Engineer: The target is Tsi6 family immunity protein from Vandammella animalimorsus: MIIEDLLTAIAKAKEMTEFRLNVNRNYGVYIHAKEQLENMQDAVAGKISIDGLVIDIGIMAVKELEASDPEYADALSLAAYLFKQWFSRMS

The starting nanobody, numbered sequentially along its chain, is: EVQLVESGGGLVQPGGSLRLSCAASGRTISTVPMGWYRQAPGKGRELVAGIIGTFGTTGYADSVKGRFTISRDNAKNTLYLQMNSLRPEDTAVYYCAFENYRRYGGTIDVDFYWGQGTLVTVSS

Analyst: However plausible, the structures and binding effects here are all computed, not measured.

Engineer: What does Gly106 to Leu do in the nanobody's CDR3?

Analyst: It is predicted to boost binding. Glycine only grazes the target's Leu78, whereas leucine rests against its Tyr81 and Leu82, probably burying hydrophobic helix surface. The binder's Tyr101 and Ile108 also gain contacts, with the target's Ala75 and Ala9 respectively. This variant becomes the template for further mutations.

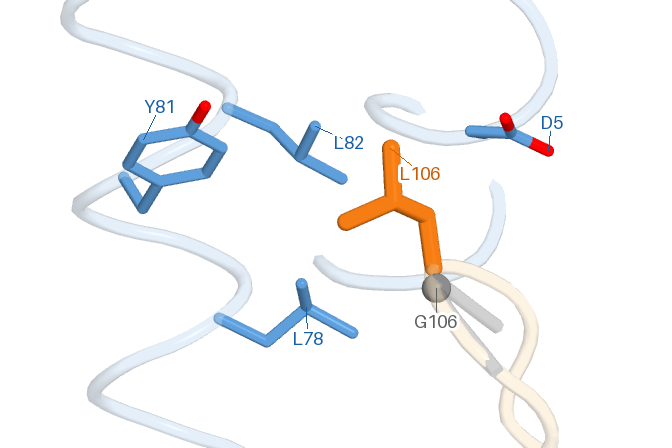
Gly106 to Leu near Leu78, Tyr81 and Leu82, with the old side chain gray, the new one orange and target residues blue. The close-ups each come from a single predicted structure, whose polar contacts are dashed; the discussion ignores those that don't recur across predictions.

Engineer: And Gly59 to Asn, in CDR2?

Analyst: That is predicted to be strongly deleterious. Glycine lies just within reach of the target's Val23, and with asparagine the nanobody cannot be placed reliably. There may be too little room for the side chain.

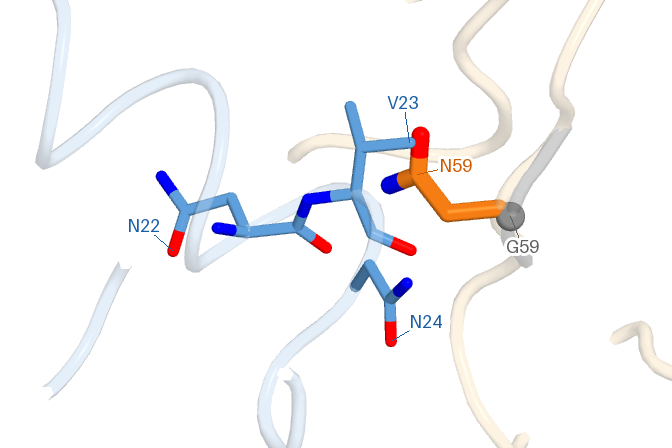
Gly59 to Asn, overlaid on the template's pose, near the target's Asn22, Val23 and Asn24.

Engineer: What about Leu106 to Phe?

Analyst: The predicted effect is neutral. The ring keeps leucine's contacts with the target's Tyr81 and Leu82 and adds Asp5 and Leu78, while the binder's Ile52 loses the target's Tyr30. Leucine apparently covers enough already, and it stays.

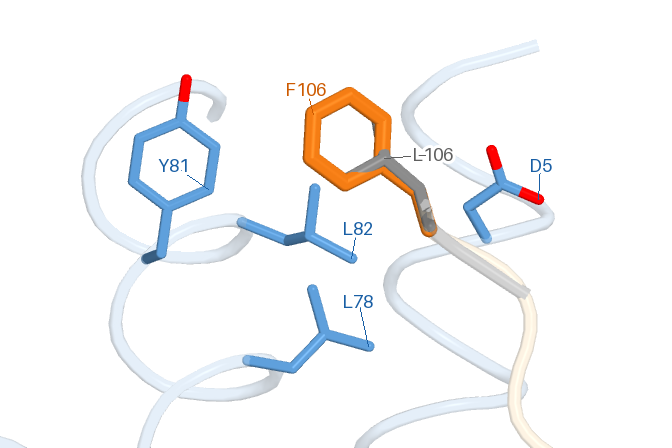
Leu106 to Phe beside the target's Asp5, Leu78, Tyr81 and Leu82.

Engineer: How does Pro33 to Tyr fare in CDR1?

Analyst: The modelled interaction gets much weaker. Proline sits against the target's Phe19, and tyrosine leaves no dependable binding arrangement, suggesting that its ring is too bulky here.

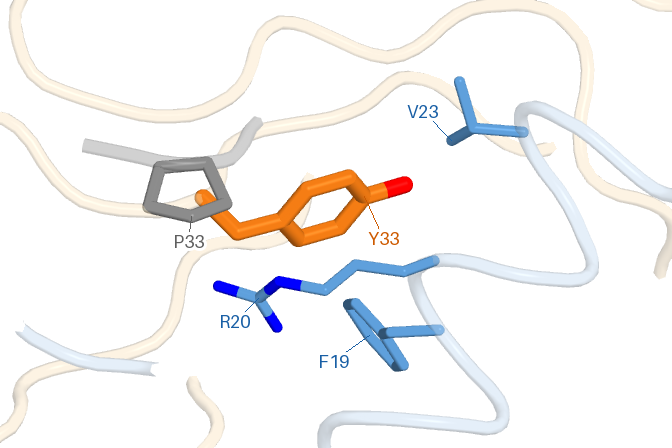
Pro33 to Tyr near the target's Phe19, Arg20 and Val23.

Engineer: Suppose we combine Pro33 to Asn, Tyr101 to Phe in CDR3, and Leu106 to Gly.

Analyst: Together they are predicted to diminish binding. Asn33 still meets the target's Phe19, but Phe101, lacking a hydroxyl, loses the hydrogen bond to Asp74, along with the Ala75 contact. Gly106 gives up the target's Tyr81 and Leu82. Undoing the earlier leucine gain could explain the decline, though the effects aren't separated.

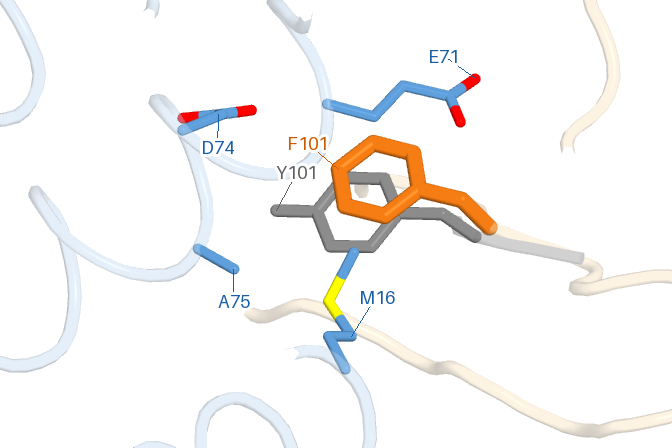
Tyr101 to Phe among the target's Met16, Glu71, Asp74 and Ala75.

Engineer: What happens with Val32 to Leu, in CDR1?

Analyst: It is predicted to be beneficial, and the template now carries it. The contacts don't explain why: neither side chain touches the target consistently, and the binder's Arg27 loses its salt bridge to the target's Glu71.

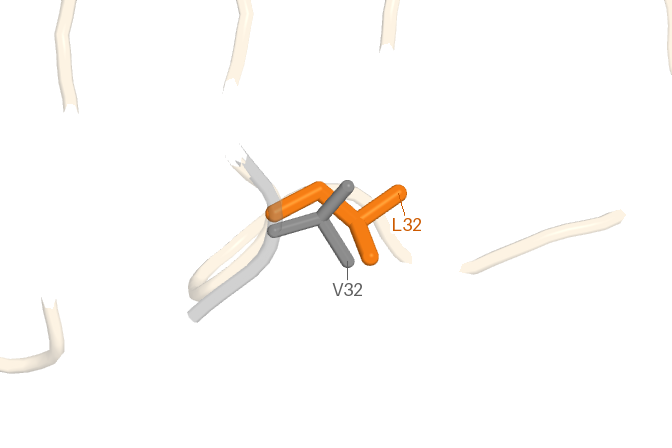
Val32 to Leu, with no target residue close enough to be drawn.

Engineer: Next is Pro33 to Ala, with Gly53 to Glu and Phe55 to Arg in CDR2.

Analyst: The modelled interaction gets stronger, and all three enter the template. Alanine keeps the target's Phe19 contact. Where Gly53 only brushed the target's Ser68, glutamate lies against Ser68 and Asp69 and hydrogen-bonds to Tyr30, despite sharing Asp69's negative charge. Neither Phe55 nor Arg55 makes a lasting contact.

Elsewhere, the binder's Arg27 regains its salt bridge and Thr107 hydrogen-bonds to the target's Asp5, while framework residues Tyr37 and Leu47 lose contacts. No single mutation can take the credit.

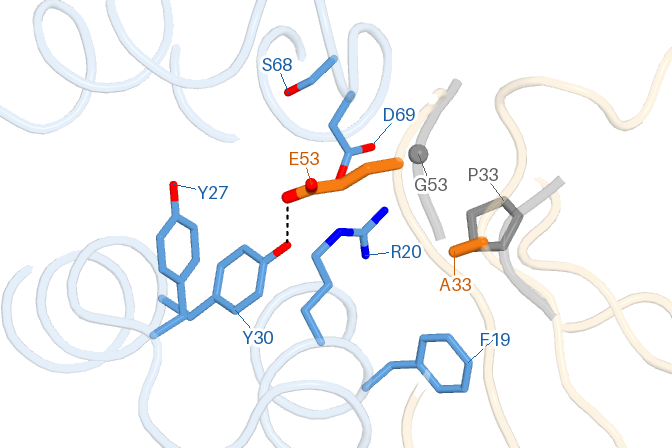
Gly53 to Glu and Pro33 to Ala, with the target's Phe19, Tyr30, Ser68 and Asp69.

Engineer: What about Glu99 to Phe, Tyr101 to His and Leu106 to His, all in CDR3?

Analyst: This set is predicted to diminish binding sharply. Phe99 trades the target's Met16 and a salt bridge with Arg20 for contact with Glu15 and Phe19. His101 loses tyrosine's hydrogen bonds, and the more polar His106 only skims the hydrophobic patch that leucine covered. Any of these could contribute.

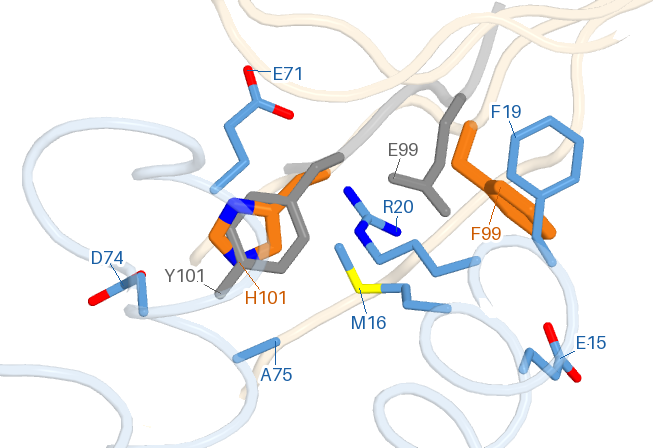
Tyr101 to His and Glu99 to Phe, with the target's Met16, Phe19, Arg20 and Asp74.

Engineer: And Tyr101 to Leu, Arg103 to Gln and Phe112 to Leu, in the same loop?

Analyst: The modelled interaction becomes far weaker, and the nanobody shifts position. Leu101 retains only the target's Glu71. Uncharged Gln103 loses arginine's salt bridge to Asp74 and its contact with Leu78, while Leu112 lets go of the target's Phe19. Losing both polar links to Asp74 may matter, but that isn't isolated.

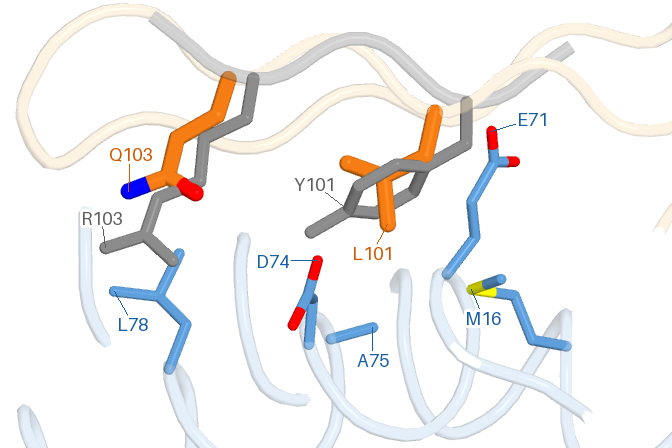
Tyr101 to Leu and Arg103 to Gln, near the target's Glu71, Asp74 and Leu78.

Engineer: What does Phe112 to Leu do alone?

Analyst: Predicted binding is essentially unchanged, although leucine again loses the target's Phe19. That aromatic contact seems dispensable, which points to the other mutations, or the combination, in the previous variant. The template keeps Phe112.

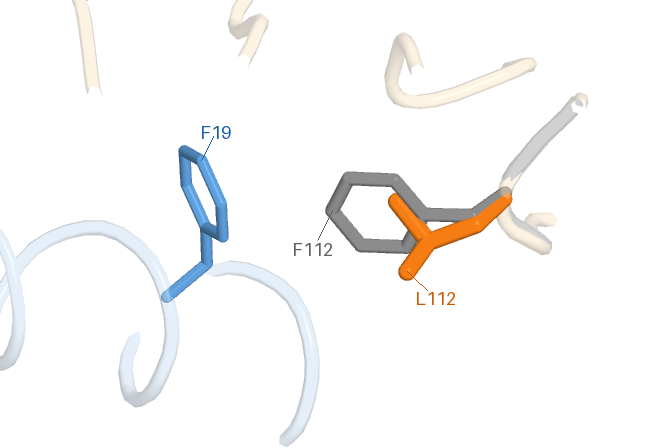
Phe112 to Leu beside the target's Phe19.

Engineer: How about Ile108 to Asp, in CDR3?

Analyst: It is predicted to be highly deleterious. Isoleucine nestles among the target's Ala9, Lys12 and Leu78, whereas aspartate yields no trustworthy complex. Even with a lysine nearby, burying a charge on this largely nonpolar surface is probably costly.

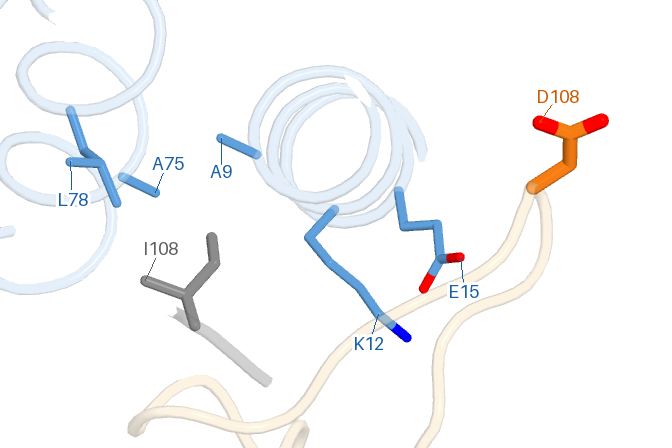
Ile108 to Asp, overlaid on the template's pose, near the target's Ala9, Lys12 and Leu78.

Engineer: And Leu106 to Tyr?

Analyst: That is predicted to be neutral, so leucine remains. Tyrosine keeps the target's Tyr81 and Leu82, reaches Asp5 and Leu78, and hydrogen-bonds to Tyr81. As with phenylalanine, the extra contacts seem to add little once the patch is covered.

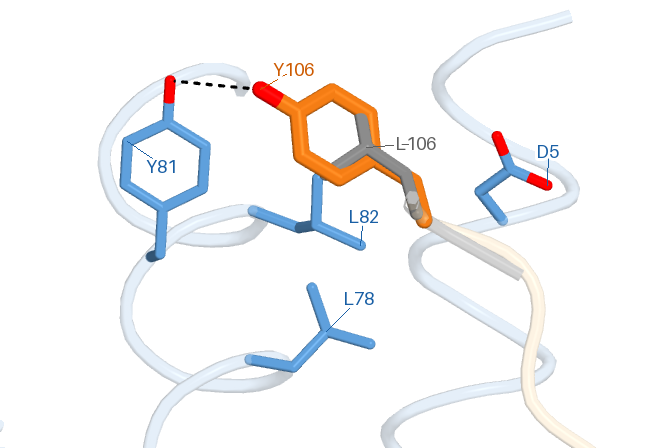
Leu106 to Tyr beside the target's Asp5, Leu78, Tyr81 and Leu82.

Engineer: Now take Leu32 to His, with Gly50 to Met and Thr57 to Lys in CDR2.

Analyst: Predicted binding drops steeply. His32 gains a hydrogen bond to the target's Glu71, and Met50 presses against Phe19 and Val23, where glycine hardly reached Val23. But Lys57 loses threonine's contact with the target's Asn24, and the binder's Leu47 and Ile52 both lose Phe19. Methionine may crowd out its neighbours, though the cause isn't isolated.

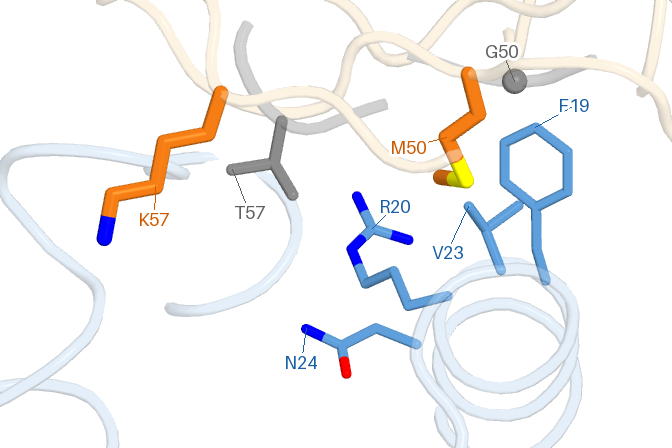
Gly50 to Met and Thr57 to Lys, near the target's Phe19, Val23 and Asn24.

Engineer: What about Ala33 to Asp, Thr57 to Asn and Phe112 to Leu?

Analyst: They are predicted to be severely deleterious together. Ala33 and Phe112 touch the target's Phe19 and Thr57 its Asn24, but the variant has no credible docking position. Since Leu112 alone is tolerated, a charge beside Phe19 is a reasonable suspect, although Asn57 may contribute.

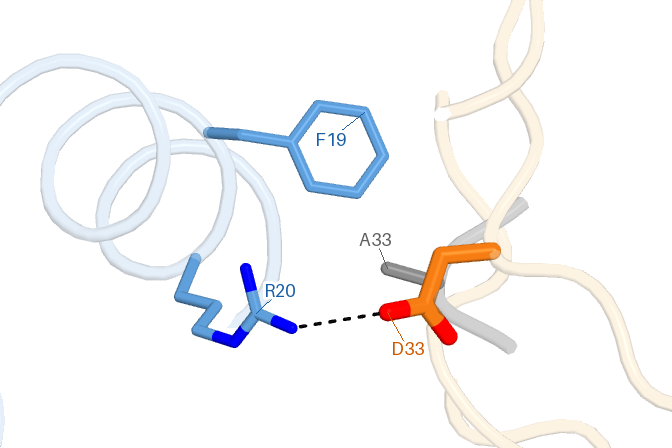
Ala33 to Asp near the target's Phe19 and Arg20.

Engineer: How does Gly35 to Thr fare in CDR1?

Analyst: The modelled interaction weakens greatly. Glycine lies at the edge of the target's Phe19, and with threonine the binding geometry becomes uncertain. A branched side chain may take space the ring needs.

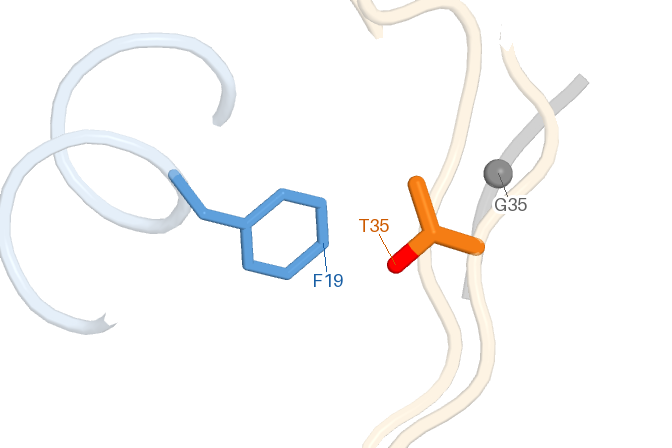
Gly35 to Thr beside the target's Phe19.

Engineer: And Tyr101 to Val?

Analyst: The prediction is about level with the template, which keeps tyrosine. Valine retains only the target's Glu71, giving up Met16 and the hydrogen bonds to Asp74 and the Ala75 backbone. The binder's Ile108 picks up Ala75. Tyrosine's many contacts therefore seem inessential, and losing them is unlikely to explain the earlier declines by itself.

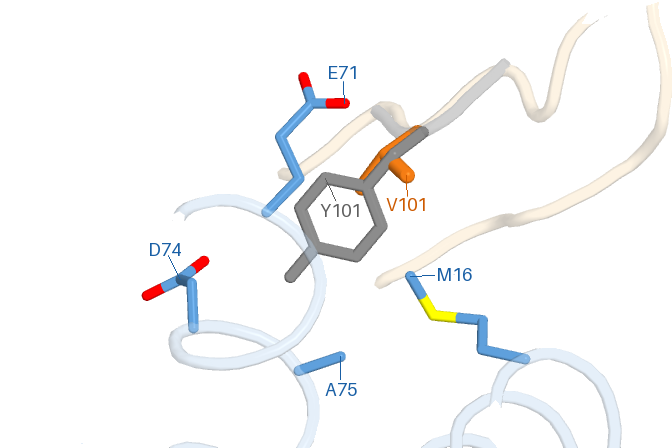
Tyr101 to Val among the target's Met16, Glu71, Asp74 and Ala75.

Engineer: What does Glu99 to Val do?

Analyst: It is predicted to diminish binding drastically. Glutamate lies against the target's Met16 and pairs with Arg20; with valine, no convincing complex emerges. That charge pairing probably matters, consistent with the decline in the variant containing Phe99.

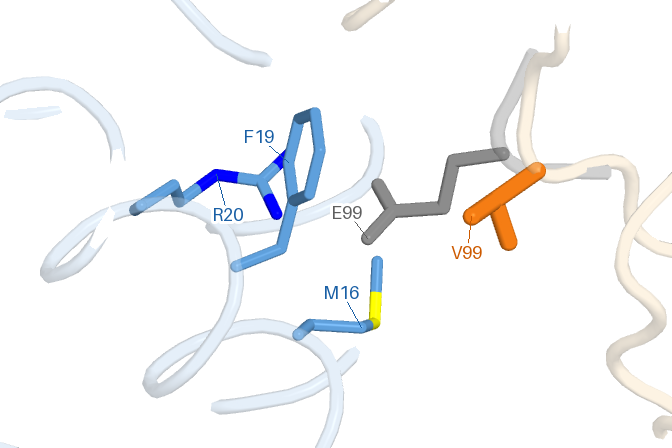
Glu99 to Val, overlaid on the template's pose, near the target's Met16, Phe19 and Arg20.

Engineer: Which design is best overall?

Analyst: The template with Val32 to Leu, Pro33 to Ala, Gly53 to Glu, Phe55 to Arg and Gly106 to Leu. It is predicted to bind far better than the start, with a confidently modelled interface.

Its sequence is: EVQLVESGGGLVQPGGSLRLSCAASGRTISTLAMGWYRQAPGKGRELVAGIIETRGTTGYADSVKGRFTISRDNAKNTLYLQMNSLRPEDTAVYYCAFENYRRYGLTIDVDFYWGQGTLVTVSS

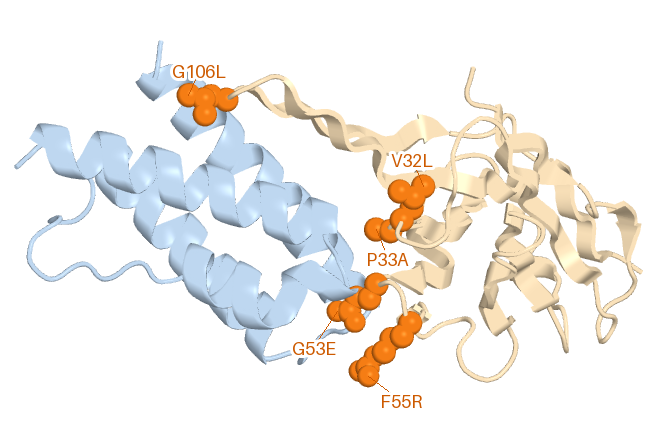
The final complex, with the target pale blue, the binder pale orange and side chains differing from the start as orange spheres.

Engineer: What does this target want from a binder?

Analyst: The predictions favor hydrophobic side chains at binder position 108, against the target's Ala9, Lys12 and Leu78, and at 106, against Tyr81 and Leu82, where leucine suffices. They favor Glu99 opposite the target's Arg20, and small residues near its Phe19 and Val23: alanine or proline at 33, and glycine at 35 and 59.

Leu32 helps for unclear reasons. Glu53 by the target's Tyr30 and Arg103 by its Asp74 look worth keeping, though neither is changed alone. Positions 101 and 112 each tolerate a smaller side chain. The predictions argue against crowding the target's Phe19, placing an acid at 108, or removing the one at 99.